User: My target is a YdhG-like domain-containing protein from Alphaproteobacteria: MSRATLAAPDAKAAFDTLPAAPRAYLGKLRALILATAAKTPGVGPLTETLKWGEPAFLTNATKSGTTIRIGWKPATPTTAQLLVHCSTTLVNEWRDLYSGTLAFSGTRAIDLDITAPLPRAELAHCIAMALTYHSRKQAK

My starting binder is a nanobody: QLQLVESGGGLVQAGGSLRLSCTASGSIFFAGWFRQGPGKEREFVAYIFWNLGLTYYADSVKGRFTISRDNAKNTLYLQMNSLKSEDTAVYYCAALGGGPDAPPVWGKGTRVTVSS

Predicted complex (target, then binder):
Amino acid sequence: MSRATLAAPDAKAAFDTLPAAPRAYLGKLRALILATAAKTPGVGPLTETLKWGEPAFLTNATKSGTTIRIGWKPATPTTAQLLVHCSTTLVNEWRDLYSGTLAFSGTRAIDLDITAPLPRAELAHCIAMALTYHSRKQAK
Amino acid sequence: QLQLVESGGGLVQAGGSLRLSCTASGSIFFAGWFRQGPGKEREFVAYIFWNLGLTYYADSVKGRFTISRDNAKNTLYLQMNSLKSEDTAVYYCAALGGGPDAPPVWGKGTRVTVSS
Repeated sequence: MSRATLAAPDAKAAFDTLPAAPRAYLGKLRALILATAAKTPGVGPLTETLKWGEPAFLTNATKSGTTIRIGWKPATPTTAQLLVHCSTTLVNEWRDLYSGTLAFSGTRAIDLDITAPLPRAELAHCIAMALTYHSRKQAK
Repeated sequence: QLQLVESGGGLVQAGGSLRLSCTASGSIFFAGWFRQGPGKEREFVAYIFWNLGLTYYADSVKGRFTISRDNAKNTLYLQMNSLKSEDTAVYYCAALGGGPDAPPVWGKGTRVTVSS
């Protein structure tokens, strides 16, 4: 919280309109994203906003990474998602590392069972990879 | 290209210890150990944020295994203590460097067999 920027009012409002269970789960996921950003060098404070109606986390201050979105839909009530832009190689990289532990959709998402504990260690790694996506691709 | 070479595997009795090493040929951003037991999918063991030294462990190895690195030698370590038969696996190091088109790179693996 203290190192991250304040969420835009509409991002907080969208978050607060979720049903209790997915709201609690996405709240834990948000906290993990912010904590990972604070611990990862070169990421800086994140900008929290909405993209396609979903909470989004941007590295606007440093431009170190790609946008992370998190979401939940009533049609799949036990599944939350952590999403990245489909043009990145992130989901392929994550699947290469974690296919035995994490579930994925296409090239865009980690699929998370909100009825199970959050897989914090694996997700922190994937989040850090996303938040440094551009800076680590430019390092040589 | 980033290349990784593991060493240190072998046969050990339950309760024993082994230290695995993984030497990298280039810069590392994240590095970790994964393992694949007989008939099982590859699973996460531990990883380290290279520059910060922050470490994370699978629940099954917490308190028994320690990941570390030596920046001067560009080497990742896994100290494995209090070994159990369920730790029998091929252990792989994996790392993510900073180069263009840099998917995770995997070593060829080192076998650890824990006999009872």

Where does it sit?

Advisor: On a mostly helical surface that includes target K39 and P41, E93 to Y98, and A121 to R136. The structures are modeled, so read every effect on binding as a prediction, not a measurement. Numbering runs sequentially along each chain, with no antibody scheme.

User: Compare each variant with the best design so far. Binder P104 rests against target E93 and L97. What is your verdict on P to L at position 104?

Advisor: Unfavorable; predicted binding goes down. The variant has no reliable pose. Proline's rigid ring may help shape this binder loop.

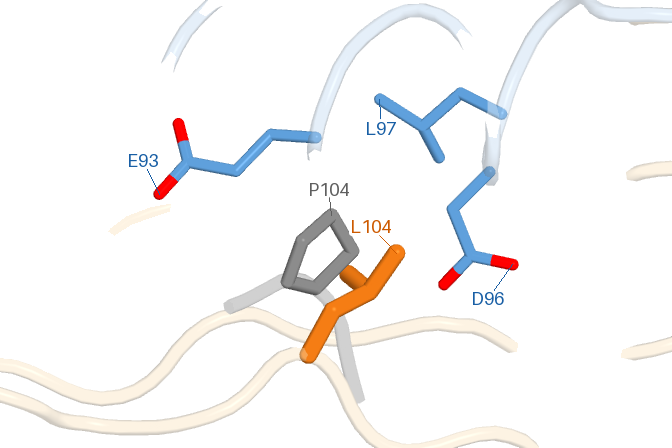
P to L at position 104 near target E93, D96 and L97, with the old side chain gray, the new one orange and target residues blue. The close-ups each come from a single predicted structure, whose polar contacts are dashed; the discussion ignores those that don't recur across predictions.

User: Binder G98 and G99 both graze target R136 and A139. Does G to I at position 98 with G to M at position 99 impair binding?

Advisor: Yes, modeled binding is impaired. No clear pose emerges. The loop may need glycine's small size or flexibility at one or both positions.

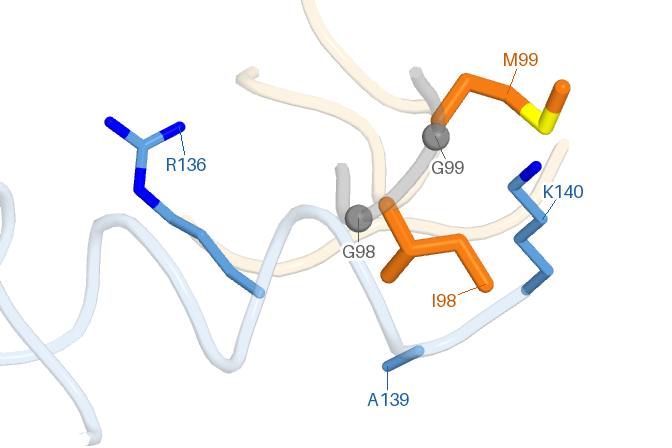
G to I at position 98 and G to M at position 99, near target R136, A139 and K140.

User: Binder F30 lies against target H125 and M129, while binder A102 skims E93 and K137. Is F to Y at position 30 with A to Q at position 102 deleterious?

Advisor: Yes, it is predicted to be deleterious. The binder's placement is uncertain, and neither swap can be singled out.

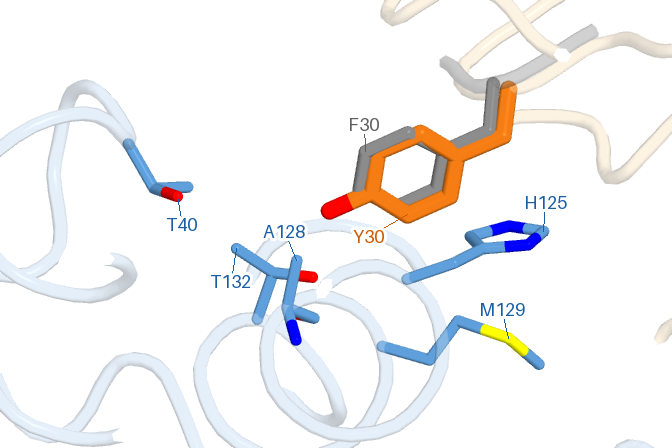
F to Y at position 30, near target H125, A128 and M129.

User: Binder L52 contacts target P41. True or false: L to S at position 52 leaves binding about equal?

Advisor: False; the variant is predicted to bind far better and becomes the best design so far. S52 still contacts P41, so that contact doesn't explain the gain. A small polar residue may suit this target loop better than a bulky hydrophobic one.

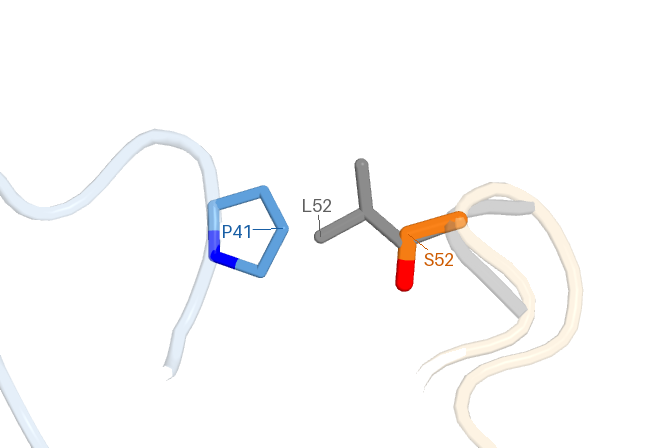
L to S at position 52 beside target P41, with the old binder overlaid on the new pose.

User: With S52 kept, binder G99 forms backbone-to-backbone hydrogen bonds with target R136 and A139. Is binding worse or better with G to W at position 99?

Advisor: Far worse, by prediction. There is no dependable pose. A large ring probably cannot fit where the backbones come so close.

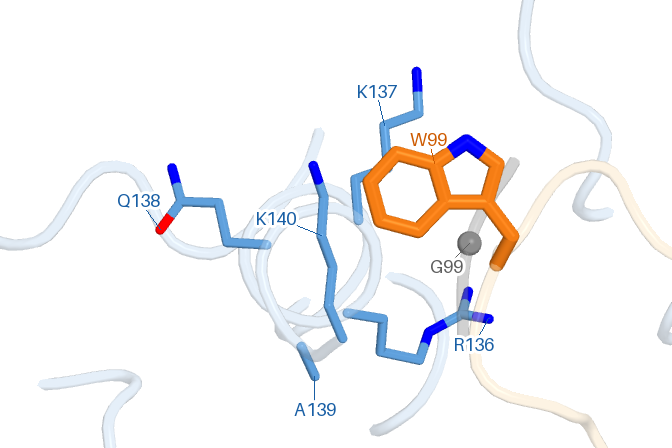
G to W at position 99, near target R136 to K140.

User: Binder P104 now touches target E93, D96 and L97. Does P to R at position 104 reduce binding?

Advisor: Yes, it greatly reduces predicted binding. The binder finds no convincing placement, despite the acidic target residues nearby. Compact shape may matter more here than complementary charge.

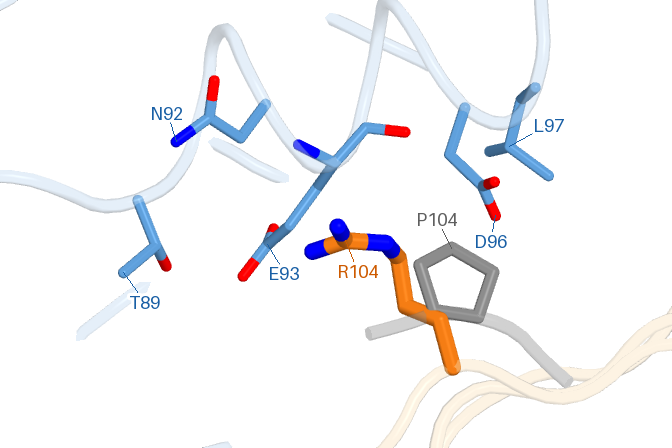
P to R at position 104, near target E93, D96 and L97.

User: How do you rate G to Y at position 99, where the binder's backbone bonds to target R136 and A139?

Advisor: Unfavorable; computed binding falls. Y99 loses those hydrogen bonds and only brushes target K137, suggesting again that a large side chain disrupts the backbone pairing.

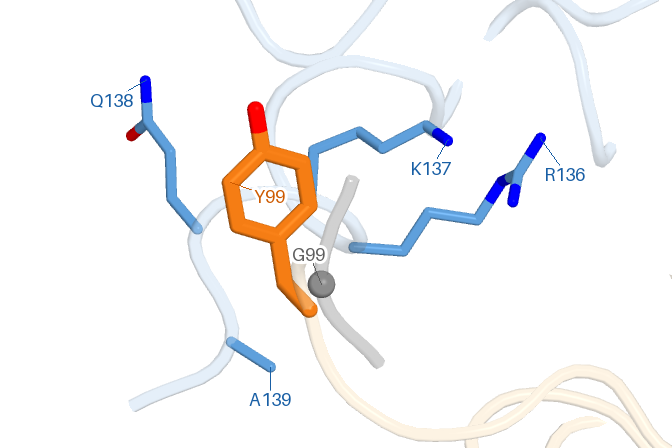
G to Y at position 99, near target R136 to A139.

User: Binder S27 grazes target K140, and binder F29 leans on T132 and R136. Does S to N at position 27 with F to N at position 29 impair binding?

Advisor: Yes, severely, in the prediction. The pose becomes uncertain. Losing the aromatic ring is a plausible cause, though either swap could contribute.

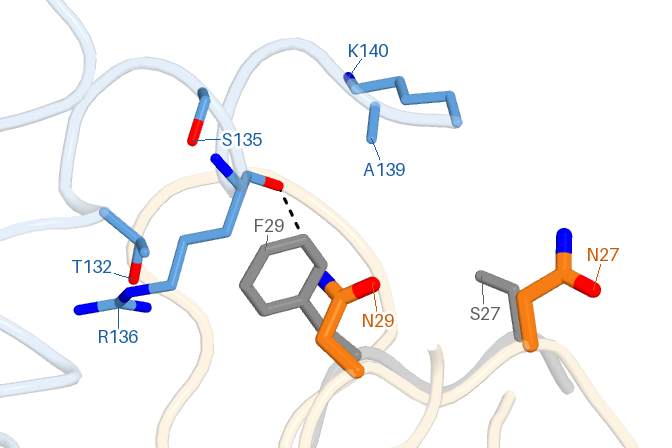
S to N at position 27 and F to N at position 29, near target T132, R136 and K140.

User: Is F to E at position 29 alone deleterious, replacing that same ring beside target T132 and R136?

Advisor: Yes, it is predicted to be highly deleterious. No reliable pose results. Glutamate could in principle pair with R136, but apparently cannot replace the ring's broad packing surface.

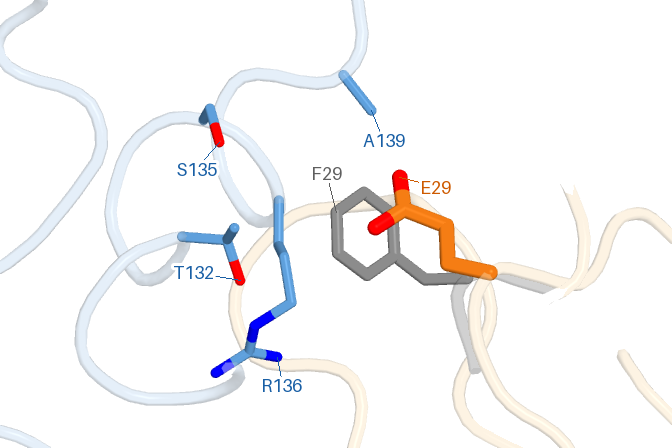
F to E at position 29, near target T132, S135 and R136.

User: Binder L54 contacts target K39, while binder P103 has no steady partner. True or false: L to V at position 54 with P to G at position 103 leaves binding about equal?

Advisor: False; modeled binding is better, and both swaps join S52 in the best design so far. V54 keeps the K39 contact, G103 skims target E93, and binder A102 gains a backbone hydrogen bond to target K137. Glycine may let the loop settle differently, but neither swap is tested alone.

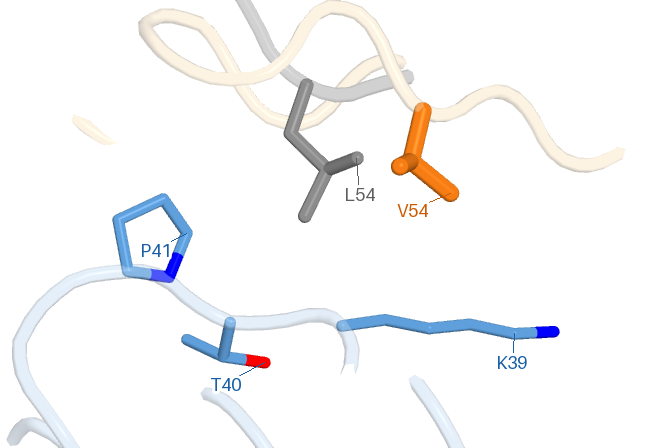
L to V at position 54, near target K39, T40 and P41.

User: Binder F29 now rests on target R136 and A139, and binder P104 on E93, D96 and L97. Is binding worse or better with F to Y at position 29 plus P to I at position 104?

Advisor: Worse, as computed. Both new residues keep the same partners, so the contacts don't explain the drop.

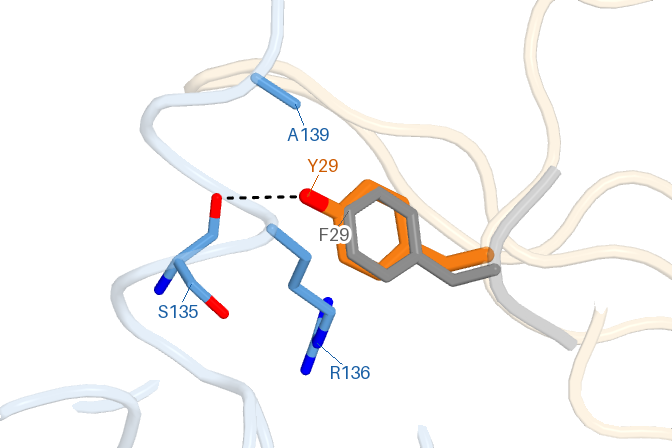
F to Y at position 29, near target S135, R136 and A139.

User: Binder G97 lightly touches target R136, one of F29's partners. Does F to S at position 29 with G to Y at position 97 reduce binding?

Advisor: Yes, predicted binding drops sharply. S29 loses target A139, and both new residues merely graze R136. The lost packing at position 29 probably matters, and Y97 does not replace it.

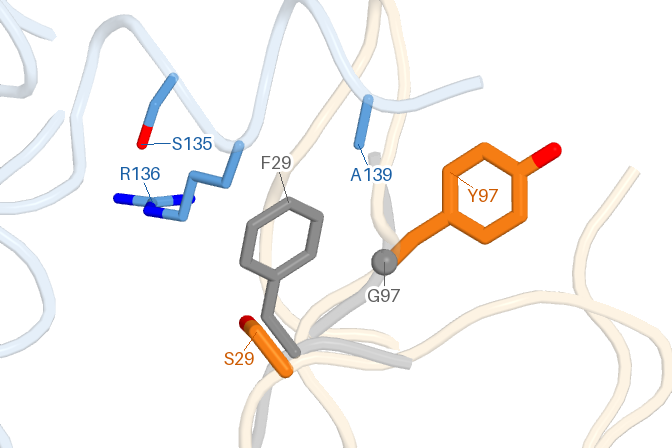
F to S at position 29 and G to Y at position 97, near target S135, R136 and A139.

User: Binder G98 brushes target R136 and A139, where G99 makes its hydrogen bonds. What is your verdict on G to E at position 98 with G to Q at position 99?

Advisor: Unfavorable; expected binding goes down. Both new residues make only glancing contact, and position 99 loses its hydrogen bonds. Binder V54 gains target P41, but binder F30 loses A128, L96 loses M129, and A102 loses its bond to K137. The disturbance seems to spread beyond the swapped positions.

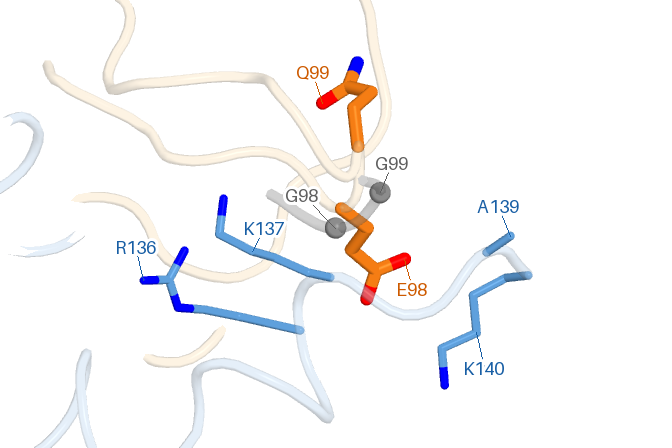
G to E at position 98 and G to Q at position 99, near target R136, K137, A139 and K140.

User: Binder F30 contacts target H125, A128, M129 and R136. Does F to L at position 30 impair binding?

Advisor: No; predicted binding is about the same, and the swap is not kept. L30 only skims M129, but binder V54 reaches target P41, and binder P100 and A102 gain backbone hydrogen bonds to target K137 and R136 respectively. These may offset the lost packing.

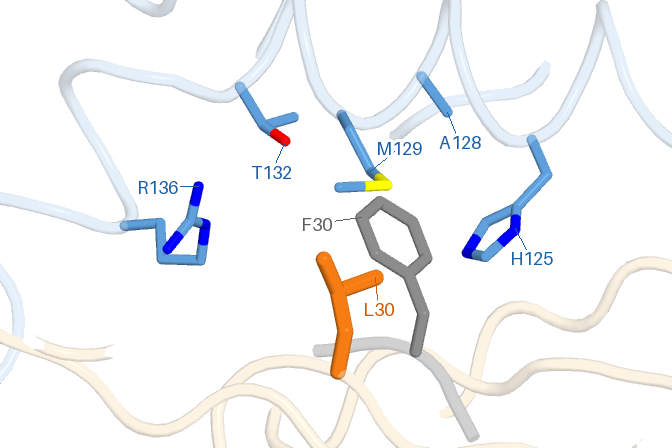
F to L at position 30, near target H125, A128, M129 and R136.

User: Binder F49 lies against target K39, T40 and A128, and binder P104 against E93, D96 and L97. Is F to L at position 49 with P to V at position 104 deleterious?

Advisor: No, it is predicted to be neutral, so the best design so far stands. L49 just brushes K39 and T40, while V104 keeps proline's partners. The ring at position 49 seems dispensable, and valine may fit because it is close to proline in size.

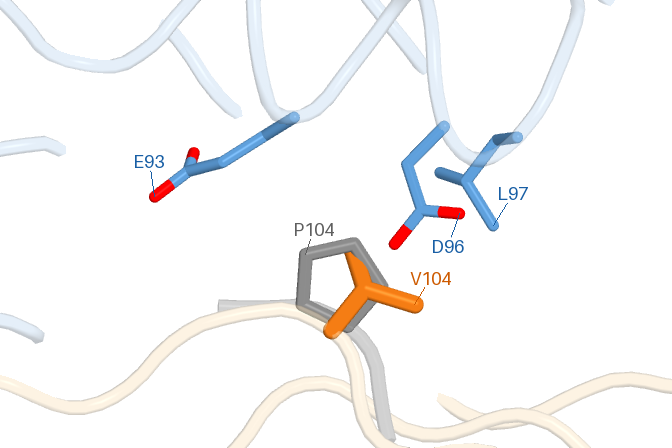
P to V at position 104, near target E93, D96 and L97.

User: Binder L96 rests on target M129 and R136, and binder G98 grazes R136 and A139. True or false: L to R at position 96 with G to Y at position 98 leaves binding about equal?

Advisor: False; the variant is predicted to bind far worse. Y98 lies against target R136 and K140, but R96 brings positive charge close to R136 and K137, which probably repel it. The hydrogen bonds from binder G99 to A139 and A102 to K137 disappear, as does F30's contact with A128.

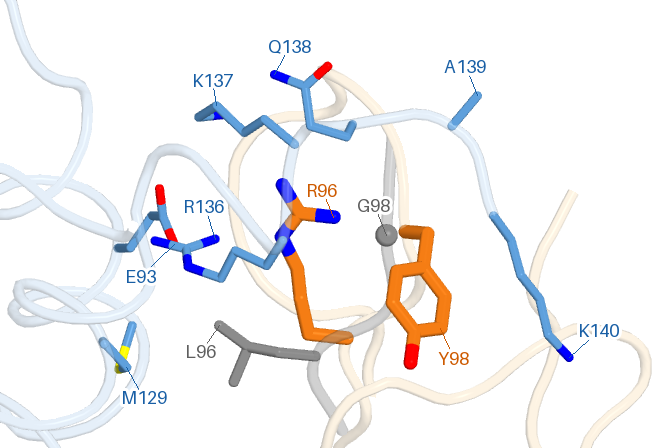
L to R at position 96 and G to Y at position 98, near target M129, R136, K137 and K140.

User: Binder F30 and L96 share target M129 and R136 as partners. Is binding worse or better with F to Y at position 30 plus L to Y at position 96?

Advisor: Far worse, in the model. Y30 keeps only target H125 and M129, Y96 keeps only R136, and binder P104 loses target D96. Two tyrosines may crowd this patch.

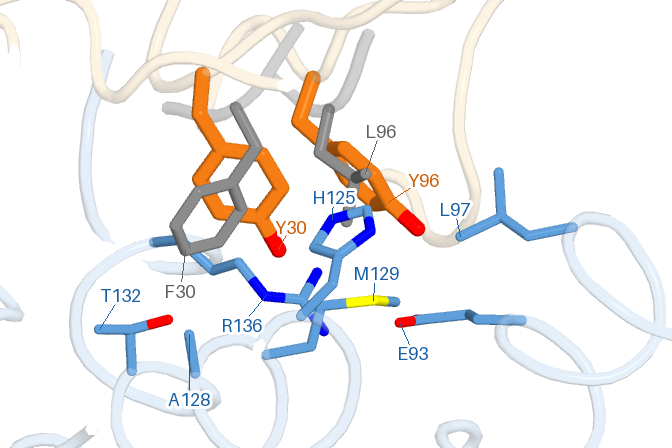
F to Y at position 30 and L to Y at position 96, near target H125, M129 and R136.

User: Binder F30 touches target H125, A128, M129 and R136, and binder F49 touches K39, T40 and A128. Does F to E at position 30 with F to M at position 49 reduce binding?

Advisor: No, it increases predicted binding, and both swaps are kept. E30 hydrogen-bonds to H125, M49 only grazes target T132, and binder Y47 loses its hydrogen bond to the H125 backbone. The new polar contact may outweigh these losses, though neither swap can take the credit alone.

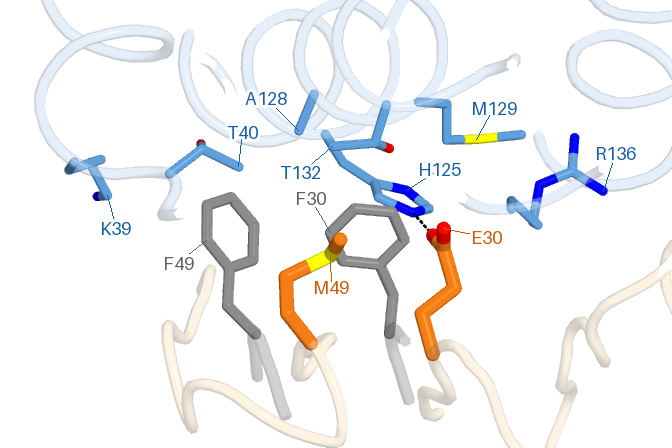
F to E at position 30 and F to M at position 49, near target K39, H125 and T132.

User: Which design is best overall?

Advisor: The one carrying E30, M49, S52, V54 and G103: QLQLVESGGGLVQAGGSLRLSCTASGSIFEAGWFRQGPGKEREFVAYIMWNSGVTYYADSVKGRFTISRDNAKNTLYLQMNSLKSEDTAVYYCAALGGGPDAGPVWGKGTRVTVSS

It is predicted to bind far better than the start, with a confidently modeled interface.

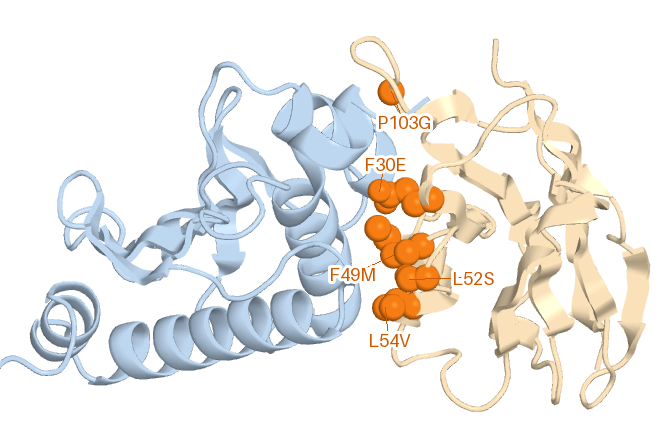
The whole final complex, with the target pale blue, the binder pale orange and side chains that differ from the start as orange spheres.

User: What does this target want from a binder?

Advisor: Around target R136, the predictions favor phenylalanine at binder position 29, leucine at 96 and glycine at 99, with backbone hydrogen bonds from G99 and A102. Against target E93, D96 and L97, they favor a compact residue at 104: proline, or perhaps valine. Binder F34, F44 and W106 cover target L97 and Y98, and binder R42 and W106 hydrogen-bond to D96, though no variant tests these four positions.

Beside target P41, a small serine at 52 is strongly favored over leucine. V54 with G103, and E30 with M49, are favored as pairs, with E30 giving target H125 a hydrogen-bond partner.

The predictions argue against small polar or acidic residues at 29, large side chains at 99, and leucine or arginine at 104. On the evidence of paired swaps only, they also disfavor positive charge at 96 and tyrosine at 30 or 96.